The binder covers a patch of helix and loop on the UPF0147 protein Vdis_0933, from Thermoprotei. It is an antibody Fv: its heavy chain lies mainly against two helices, while its light chain reaches the loop between them and a further helix nearby.

Target sequence: MFLYLIINDCSAKRSFLVVKNMSSRQTPGLSRDETDERIKQALYYLTRVVQDMGIPRNIRRAASEAVRVLMDPNMSPGLKASTVISILDEALADPNMPLFSRVIFWQVISLLEQIKDSV

Starting design: VH: QVQLVQSGAEVKKPGSSVKVSCKASGYTFTDLAMNWVRQAPGQGLEYLGIIAIKYNGKNYNEKFKGRVTITADKSTSTAYMELSSLRSEDTAVYYCARDSTQDGTESYPGGVWGQGTMVTVSS VL: DVVMTQSPLSLPVTLGQPASISCRSSQSLVNSYGGTGLYWFQQRPGQSPRRLIYQASNRTSGVPDRFSGSGSGTDFTLKISRVEAEDVGVYYCMQSAYDPYTFGQGTKLEIK

This is the structural model for those sequences.
């Protein structure tokens, strides 16, 4: 199960991402550096959503909240991952969400599920 | 002002479950995360898990995965910790502990603690 | 799990004298975001814990300035410049940089 297959079928969003994370749970546990790198990648993607004024305000707000969580030095990586996944899943329930931002949110969830599964 | 009031002491048999409540008052319940920590008699502190209440984000100590469940009821401003398949070594005082802010911008673990709930597991 | 090792585990101190408690982590607590996830808690006899220090060196509001925290990376210290009778209790370090949060074993401070 690969992310690009999930991208081509937006209607199967959350269930596919859960199955993909189940498959990737066979991956060895992430080091601190690997965890930090995934958080940095997630921040990069989400910041692009925050800055794109062509994206609806509620979607940009969800991305902005996710950025604040990922940057909180007082939250553990596992808590950051589960919290951001919850924020983004709520936004993904909006049927009017633009496809571009939906794809970005799925990419971020995939990155963060690796952190959540490895801890 | 800010208070975390926990449910009363419990005596449980091995194999059963316990659900400890933590009623919060004096602040906006959803704004700050709630931690759960335990302390066996004469022993140190042990972390169980956390809930980020606003978004229902959760993280558990892997040692207790499958046995611990942390929830919150926003309508009653009450957090819960449930521990199943109890064993004698689960005898401890269980604490809820809220994150706190120092300047309204960042929050830090363990700023406000409940009074503790003694859970005794014996046959 | 990150192991937090405190030293000493028992600390008898004369009133008015300084006290120092060491905490060592099995991994660096500094992250790329610029925070140090190291905390100090005090538990007086029969009471719930109370946070003294957050982020290695910052005093929690209402904590007397005779308490100070220092250190970085893996080695941290809590100092009490002049011990008072109310300081009796057990002191714990805790890290929040890794899952799960973990505590040191505790240091019991007593007046001798």
């Amino acid at each position: 199960m690969f992310l690009y297959l999930i991208i081509n079928d937006c209607s199967a969003k959350r269930s596919f991402l859960v199955v993909k994370n189940m498959s990737s749970r066979q991956t060895p546990g992430l080091s601190r550096d690997e965890t930090d790198e995934r958080i940095k990648q997630a921040l990069y993607y989400l910041t692009r959503v925050v800055q794109d004024m062509g994206i609806p305000r509620n979607i940009r707000r969800a991305a902005s909240e996710a950025v604040r969580v990922l940057m909180d030095p007082n939250m553990s990586p596992g808590l950051k991952a589960s919290t951001v996944i919850s924020i983004l899943d709520e936004a993904l329930a909006d049927p009017n969400m633009p496809l571009f931002s939906r794809v970005i949110f799925w990419q971020v969830i995939s990155l963060l599920e690796q952190i959540k599964d490895s801890v | 002002q800010v208070q975390l009031v926990q449910s009363g002491a419990e005596v449980k048999k091995p194999g059963s479950s316990v659900k400890v409540s933590c009623k919060a008052s004096g602040y906006t319940f959803t704004d700050l995360a709630m931690n759960w920590v335990r302390q066996a008699p004469g022993q140190g502190l042990e972390y169980l898990g956390i809930i980020a209440i606003k978004y229902n984000g959760k993280n558990y100590n892997e040692k207790f995965k499958g046995r611990v469940t942390i929830t919150a009821d926003k309508s009653t401003s009450t957090a819960y910790m449930e521990l199943s398949s109890l064993r004698s070594e689960d005898t401890a005082v269980y604490y809820c502990a809220r994150d706190s802010t120092q300047d309204g911008t960042e929050s830090y673990p363990g700023g406000v603690w409940g009074q503790g709930t003694m859970v005794t597991v014996s046959s | 799990d990150v192991v937090m090792t405190q030293s000493p585990l028992s600390l008898p101190v004369t009133l008015g004298q300084p006290a120092s408690i060491s905490c060592r982590s099995s991994q660096s607590l500094v992250n790329s975001y610029g925070g140090t996830g190291l905390y100090w808690f005090q538990q007086r006899p029969g009471q719930s814990p109370r946070r003294l220090i957050y982020q290695a060196s910052n005093r929690t509001s209402g904590v007397p300035d005779r308490f100070s925290g220092s250190g970085s990376g893996t080695d941290f210290t809590l100092k009490i410049s002049r011990v008072e009778a109310e300081d009796v209790g057990v002191y714990y370090c805790m890290q929040s940089a890794y899952d799960p949060y973990t505590f040191g074993q505790g240091t019991k401070l007593e007046i001798k």

Binder residues carry the prefix H: (heavy chain) or L: (light chain), and unprefixed residues belong to the target. Numbering is sequential along each chain and follows no antibody scheme. All structures and binding outcomes here are computed, not measured. Each step alters the working design, meaning the best one so far.

## Step 1: H:G110F, L:A97L and L:Y101M

In CDR-H3, H:G110 has no steady contact with the target. In CDR-L3, L:A97 grazes P77 and L:Y101 rests against S76. With these three replacements installed, the Fv is predicted to be an inferior binder, so the starting design stays.

The variant cannot be placed reliably on the target, which leaves no contacts to explain the loss or single out a replacement.

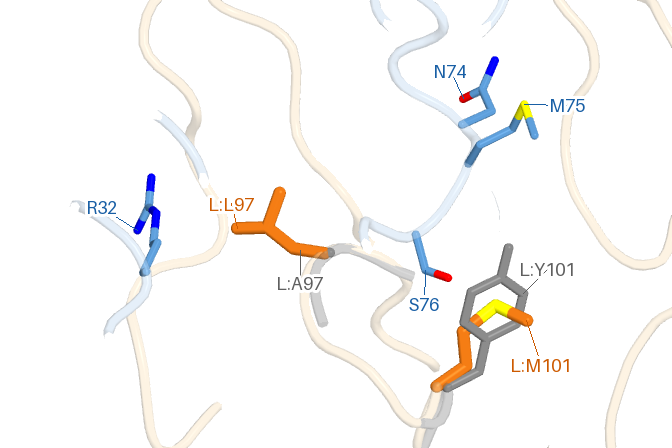
L:A97L and L:Y101M overlaid on the earlier pose, with old side chains in gray, new ones in orange, and target residues R32, N74, M75 and S76 in blue. Only one of the repeated predictions is pictured each time, with dashes for its possible hydrogen bonds; the text follows the consensus of the predictions, so the two can differ.

## Step 2: L:G35V

L:G35 sits in CDR-L1 and makes no lasting contact with the target. Replacing it with valine greatly boosts predicted binding, and the variant becomes the working design.

The valine settles against P73. Elsewhere, L:Y33 gains hydrogen bonds to K80 and the L70 backbone, and H:A52 meets L79, although the H:S107 backbone loses its bond to N74. A compact nonpolar side chain suits a proline ring, and giving up a flexible glycine may also steady the CDR.

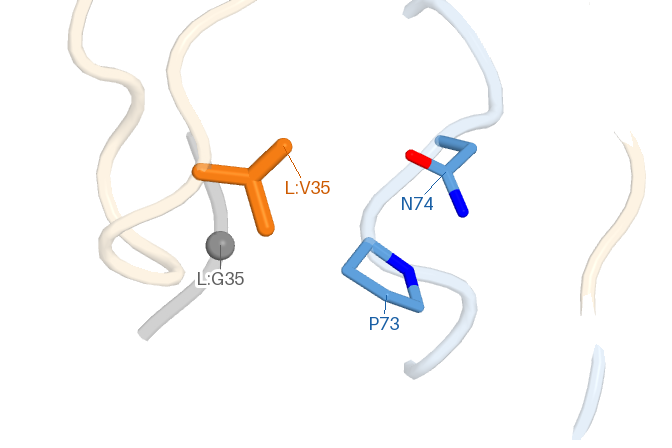
L:G35V beside target residues P73 and N74.

## Step 3: L:S32Y

In the same loop, L:S32 hydrogen-bonds to D36. On this prediction, a tyrosine here would make binding weaker, so serine stays.

The ring lies against F2, D36 and K40, and H:E106 picks up contact with P73, but the hydrogen bond to D36 is gone. The added surface apparently cannot make up for a small hydroxyl well placed beside a carboxylate.

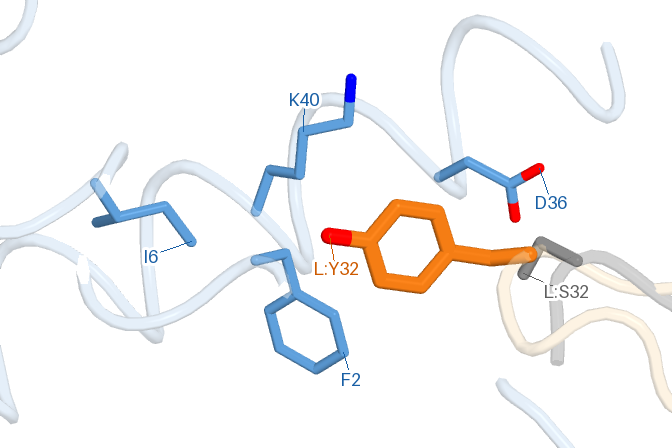
L:S32Y with target residues F2, I6, D36 and K40.

## Step 4: H:A52V

Over in CDR-H2, the methyl group of H:A52 touches L79. Computationally, the binder carrying valine compares favorably with the working design, and the replacement is kept.

Valine reaches M75 and T83 as well as L79. Filling out this largely nonpolar patch seems to outweigh the loss of the hydrogen bond from H:Y55 to E65.

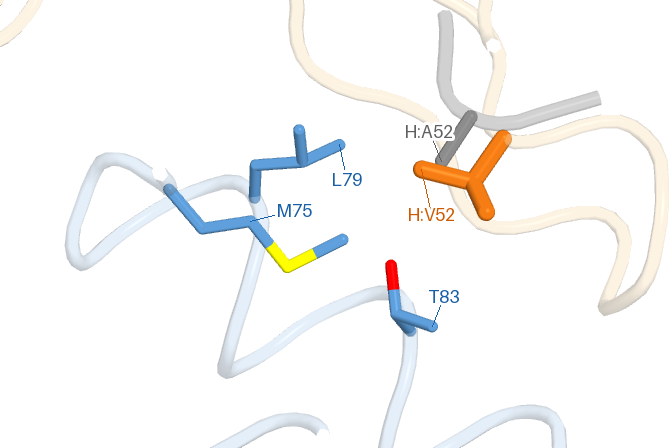
H:A52V with target residues M75, L79 and T83.

## Step 5: L:N31F

L:N31, in CDR-L1, hydrogen-bonds to the backbone of P73. If tested, the phenylalanine variant is expected to come out far behind the working design, and it is set aside.

The ring leans on R32 and has no way to form the old bond. Its neighbors suffer too: L:S32 loses its bond to D36, while L:Y33 loses its bond to the L70 backbone and its contact with M71. This suggests that the asparagine helps position the surrounding loop.

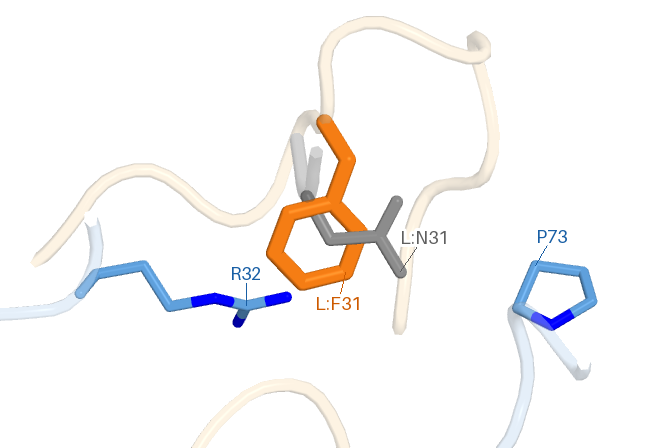
L:N31F with target residues R32 and P73.

## Step 6: H:Y108N, L:N31Q and L:Y33L

H:Y108, in CDR-H3, lies against N74, and L:N31 bonds to the P73 backbone. L:Y33 touches M71, P73 and K80 while hydrogen-bonding to K80 and the L70 backbone. The combined variant brings a large loss in predicted affinity and is dropped.

H:N108 only brushes N74, and L:Q31 only skims R32, P73 and M75. L:L33 still meets M71 and P73 but lacks tyrosine's hydrogen bonds. The L:S32 bond to D36 and the H:N59 contact with G78 also disappear. Lost polar contacts are a plausible cause, though the cost cannot be divided among the replacements.

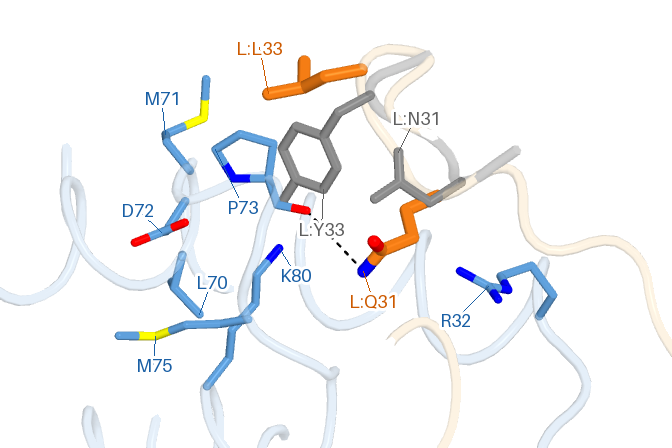
L:Y33L and L:N31Q amid target residues including R32, L70, M71, P73 and K80.

## Step 7: L:Q55M

From CDR-L2, L:Q55 hydrogen-bonds to N74. With methionine installed, the Fv is predicted to be an equivalent binder, and the working design keeps its glutamine.

Methionine finds no steady partner on the target. The original bond thus seems to be worth little, perhaps because water can satisfy N74 about as well.

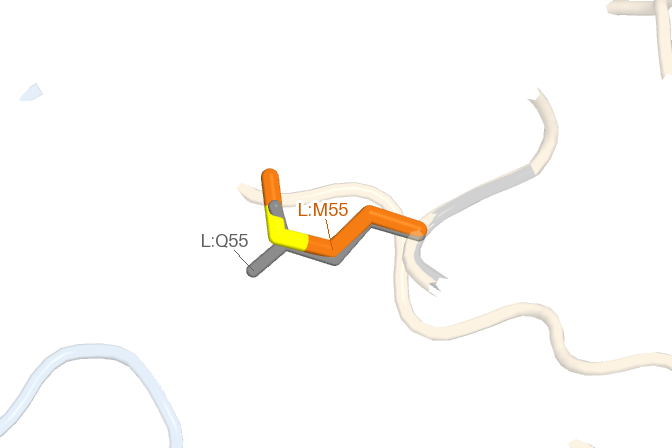
L:Q55M, with the old binder overlaid on the new pose and no target residue near enough to draw.

## Step 8: H:Q102E, L:V30L and L:Y98L

H:Q102, in CDR-H3, has no stable target contact. L:V30 in CDR-L1 just grazes R32, while L:Y98 in CDR-L3 rests against that arginine. Together the replacements boost predicted binding, and all three are carried forward.

H:E102 still has no steady partner, and L:L98 keeps the contact with R32. The backbones of L:L30 and L:S28 now hydrogen-bond to R32, and L:D99 touches V119. A better fit around the arginine may explain the gain, but no single replacement can take the credit.

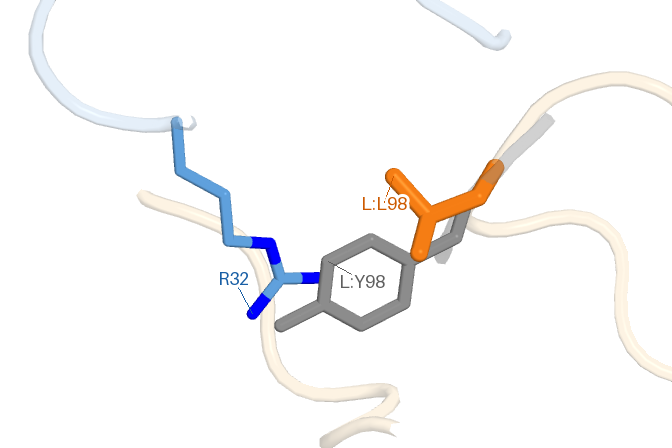
L:Y98L beside target residue R32.

## Step 9: L:N31L

L:N31 still bonds to the P73 backbone, and leucine offers a similar size and shape without the amide. On this prediction, the replacement would make binding far weaker, so asparagine remains.

Leucine makes only glancing contact with R32 and P73, and L:Y33 loses its bonds to K80 and the L70 backbone. Since a near match in size fares badly, as bulky phenylalanine does, the missing hydrogen bond is the likelier problem.

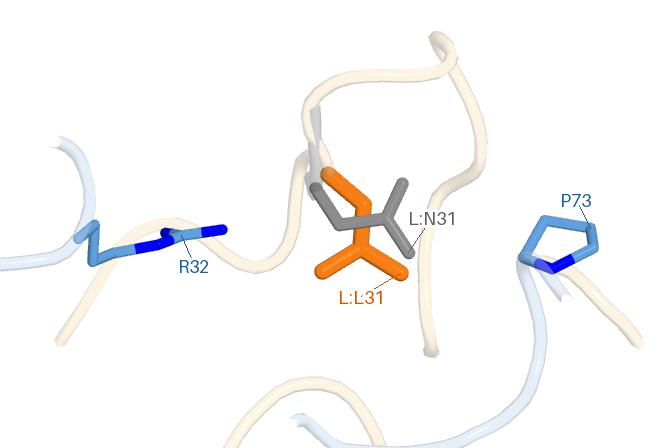
L:N31L with target residues R32 and P73.

## Step 10: H:E106Y

In the working design, H:E106 of CDR-H3 hydrogen-bonds to N74. Computationally, the tyrosine variant binds comparably, and it is not adopted.

The ring lies against D72 and P73, while the H:S107 backbone takes up a bond to N74. This looks like an even trade of one set of loop contacts for another.

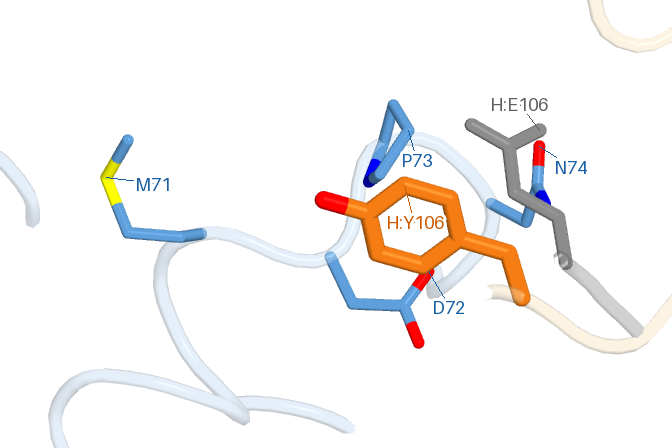
H:E106Y with target residues M71, D72, P73 and N74.

## Step 11: H:V52A

H:V52 now sits against L79 and T83, and this replacement returns it to alanine. In a test, the variant would be expected to finish behind the working design, so valine stays.

Alanine reaches only L79, and H:Y55 loses touch with V69. The result mirrors step 4 and supports the idea that valine's extra methyl groups fill useful space.

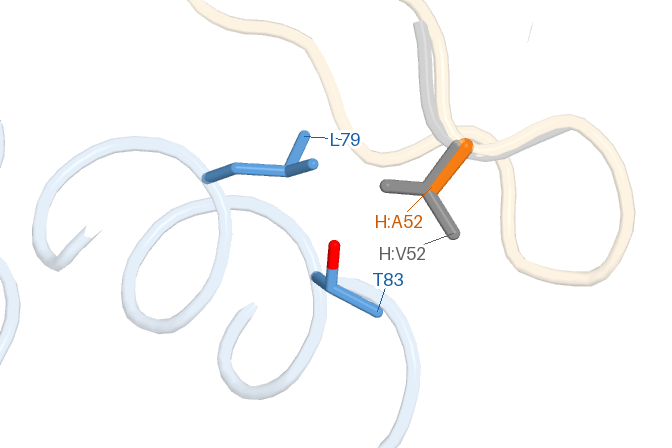
H:V52A near target residues L79 and T83, with the old binder overlaid on the new pose.

## Step 12: H:V52K, H:G57K and H:S107R

In CDR-H2, H:V52 contacts L79 and T83, and H:G57 lightly brushes L79, S82 and T83. In CDR-H3, H:S107 grazes N74. This variant shows a steep loss of predicted affinity and is discarded.

No dependable bound structure emerges, so contacts cannot explain the result. Long, charged side chains would plausibly be awkward beside nonpolar L79, but none of these replacements is tried alone.

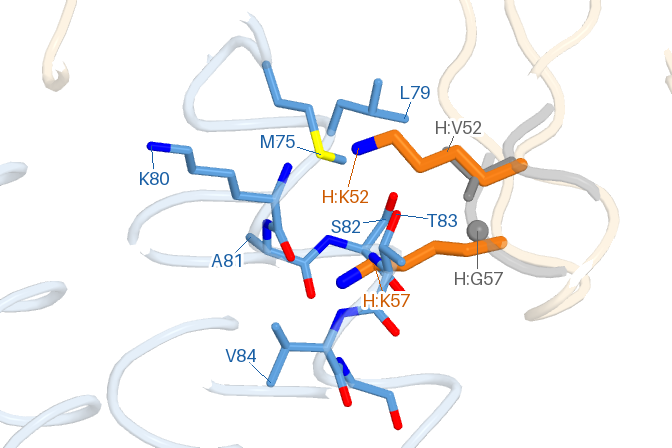
H:V52K and H:G57K overlaid on the earlier pose, with target residues M75 and L79 through I85.

## Step 13: L:S28Y

L:S28, in CDR-L1, hydrogen-bonds to R32 through its backbone. With tyrosine in place, the Fv is predicted to bind about equally well, and the working design is unchanged.

L:Y28 makes the same bond. Because that contact uses the main chain, the side chain probably matters little.

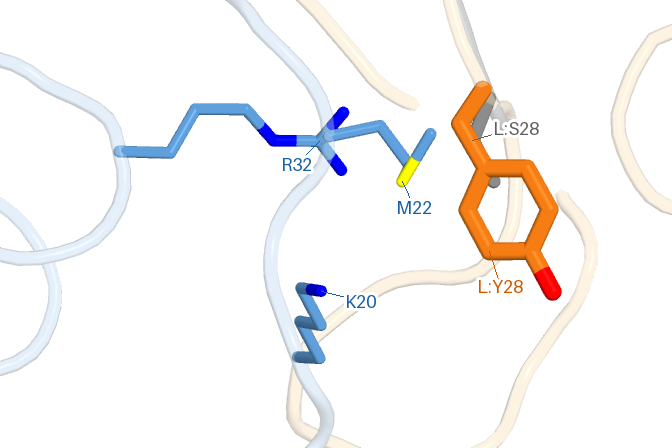
L:S28Y near target residues K20, M22 and R32, with the old binder overlaid on the new pose.

## Step 14: H:V52L, L:N31I and L:V35Y

H:V52 rests on L79 and T83, L:N31 bonds to the P73 backbone, and L:V35 sits against the same proline. Together these replacements sharply reduce predicted binding, and none is kept.

H:L52 touches M75 and T83 but leaves L79, and L:Y35 stays against P73. L:I31 scarcely reaches R32 and P73, while L:Y33 again loses its bonds to K80 and the L70 backbone. The resemblance to step 9 points to the missing asparagine, though the other two replacements may contribute.

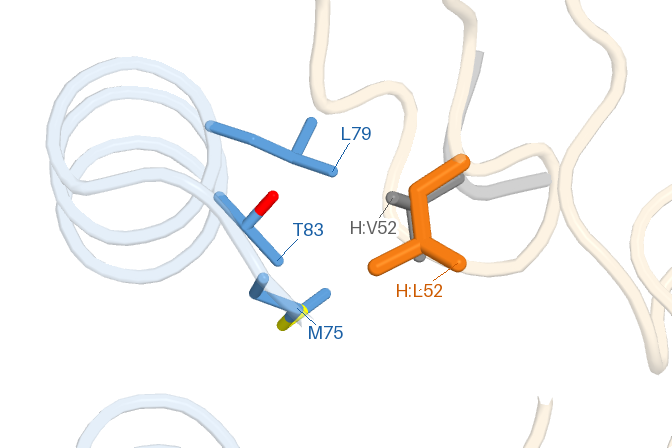
H:V52L with target residues M75, L79 and T83.

## Step 15: H:K58R

H:K58, in CDR-H2, makes a backbone hydrogen bond to S82. On this prediction, arginine would leave binding essentially no different, so lysine stays.

Arginine preserves both the backbone bond and the positive charge, which likely explains the tie.

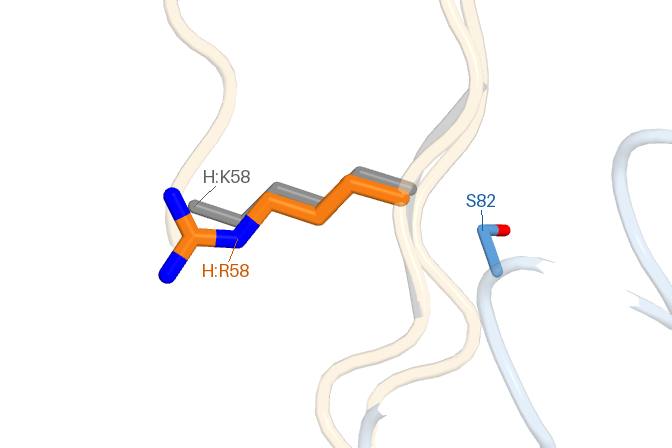
H:K58R beside target residue S82.

## What this target wants

The best design overall is the one from step 8. It carries H:A52V, H:Q102E, L:V30L, L:G35V and L:Y98L, and is predicted to bind far better than the start.

Final design: VH: QVQLVQSGAEVKKPGSSVKVSCKASGYTFTDLAMNWVRQAPGQGLEYLGIIVIKYNGKNYNEKFKGRVTITADKSTSTAYMELSSLRSEDTAVYYCARDSTEDGTESYPGGVWGQGTMVTVSS VL: DVVMTQSPLSLPVTLGQPASISCRSSQSLLNSYGVTGLYWFQQRPGQSPRRLIYQASNRTSGVPDRFSGSGSGTDFTLKISRVEAEDVGVYYCMQSALDPYTFGQGTKLEIK

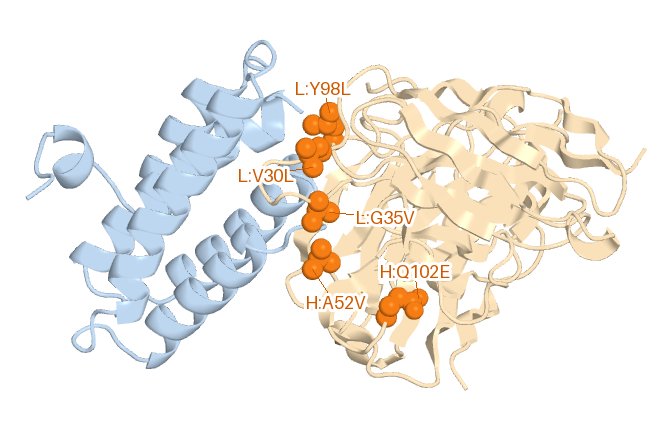
The whole final complex, with the target in pale blue, the binder in pale orange, and side chains that differ from the start as orange spheres.

The predictions favor a CDR-L1 fitted closely to the target loop around P73. That means valine at L:35 against the proline, asparagine at L:31 bonding to its backbone, and probably tyrosine at L:33 reaching L70 and K80. Serine at L:32 adds a bond to D36. On the heavy chain they favor valine over alanine at H:52, covering L79 and T83 alongside the contacts of H:I50, H:Y55 and H:N59. Leucines at L:30 and L:98, around R32, are favored as a package with H:E102.

There is more latitude at L:28 and H:58, which bond through their backbones, and at L:55 and H:106, whose individual bonds to N74 appear dispensable. The predictions argue against tyrosine at L:32 and against the combined replacements of steps 1 and 12, the latter putting positive charges near L79. Most consistently, they argue against replacing L:N31, since every variant without it is predicted to bind far more weakly.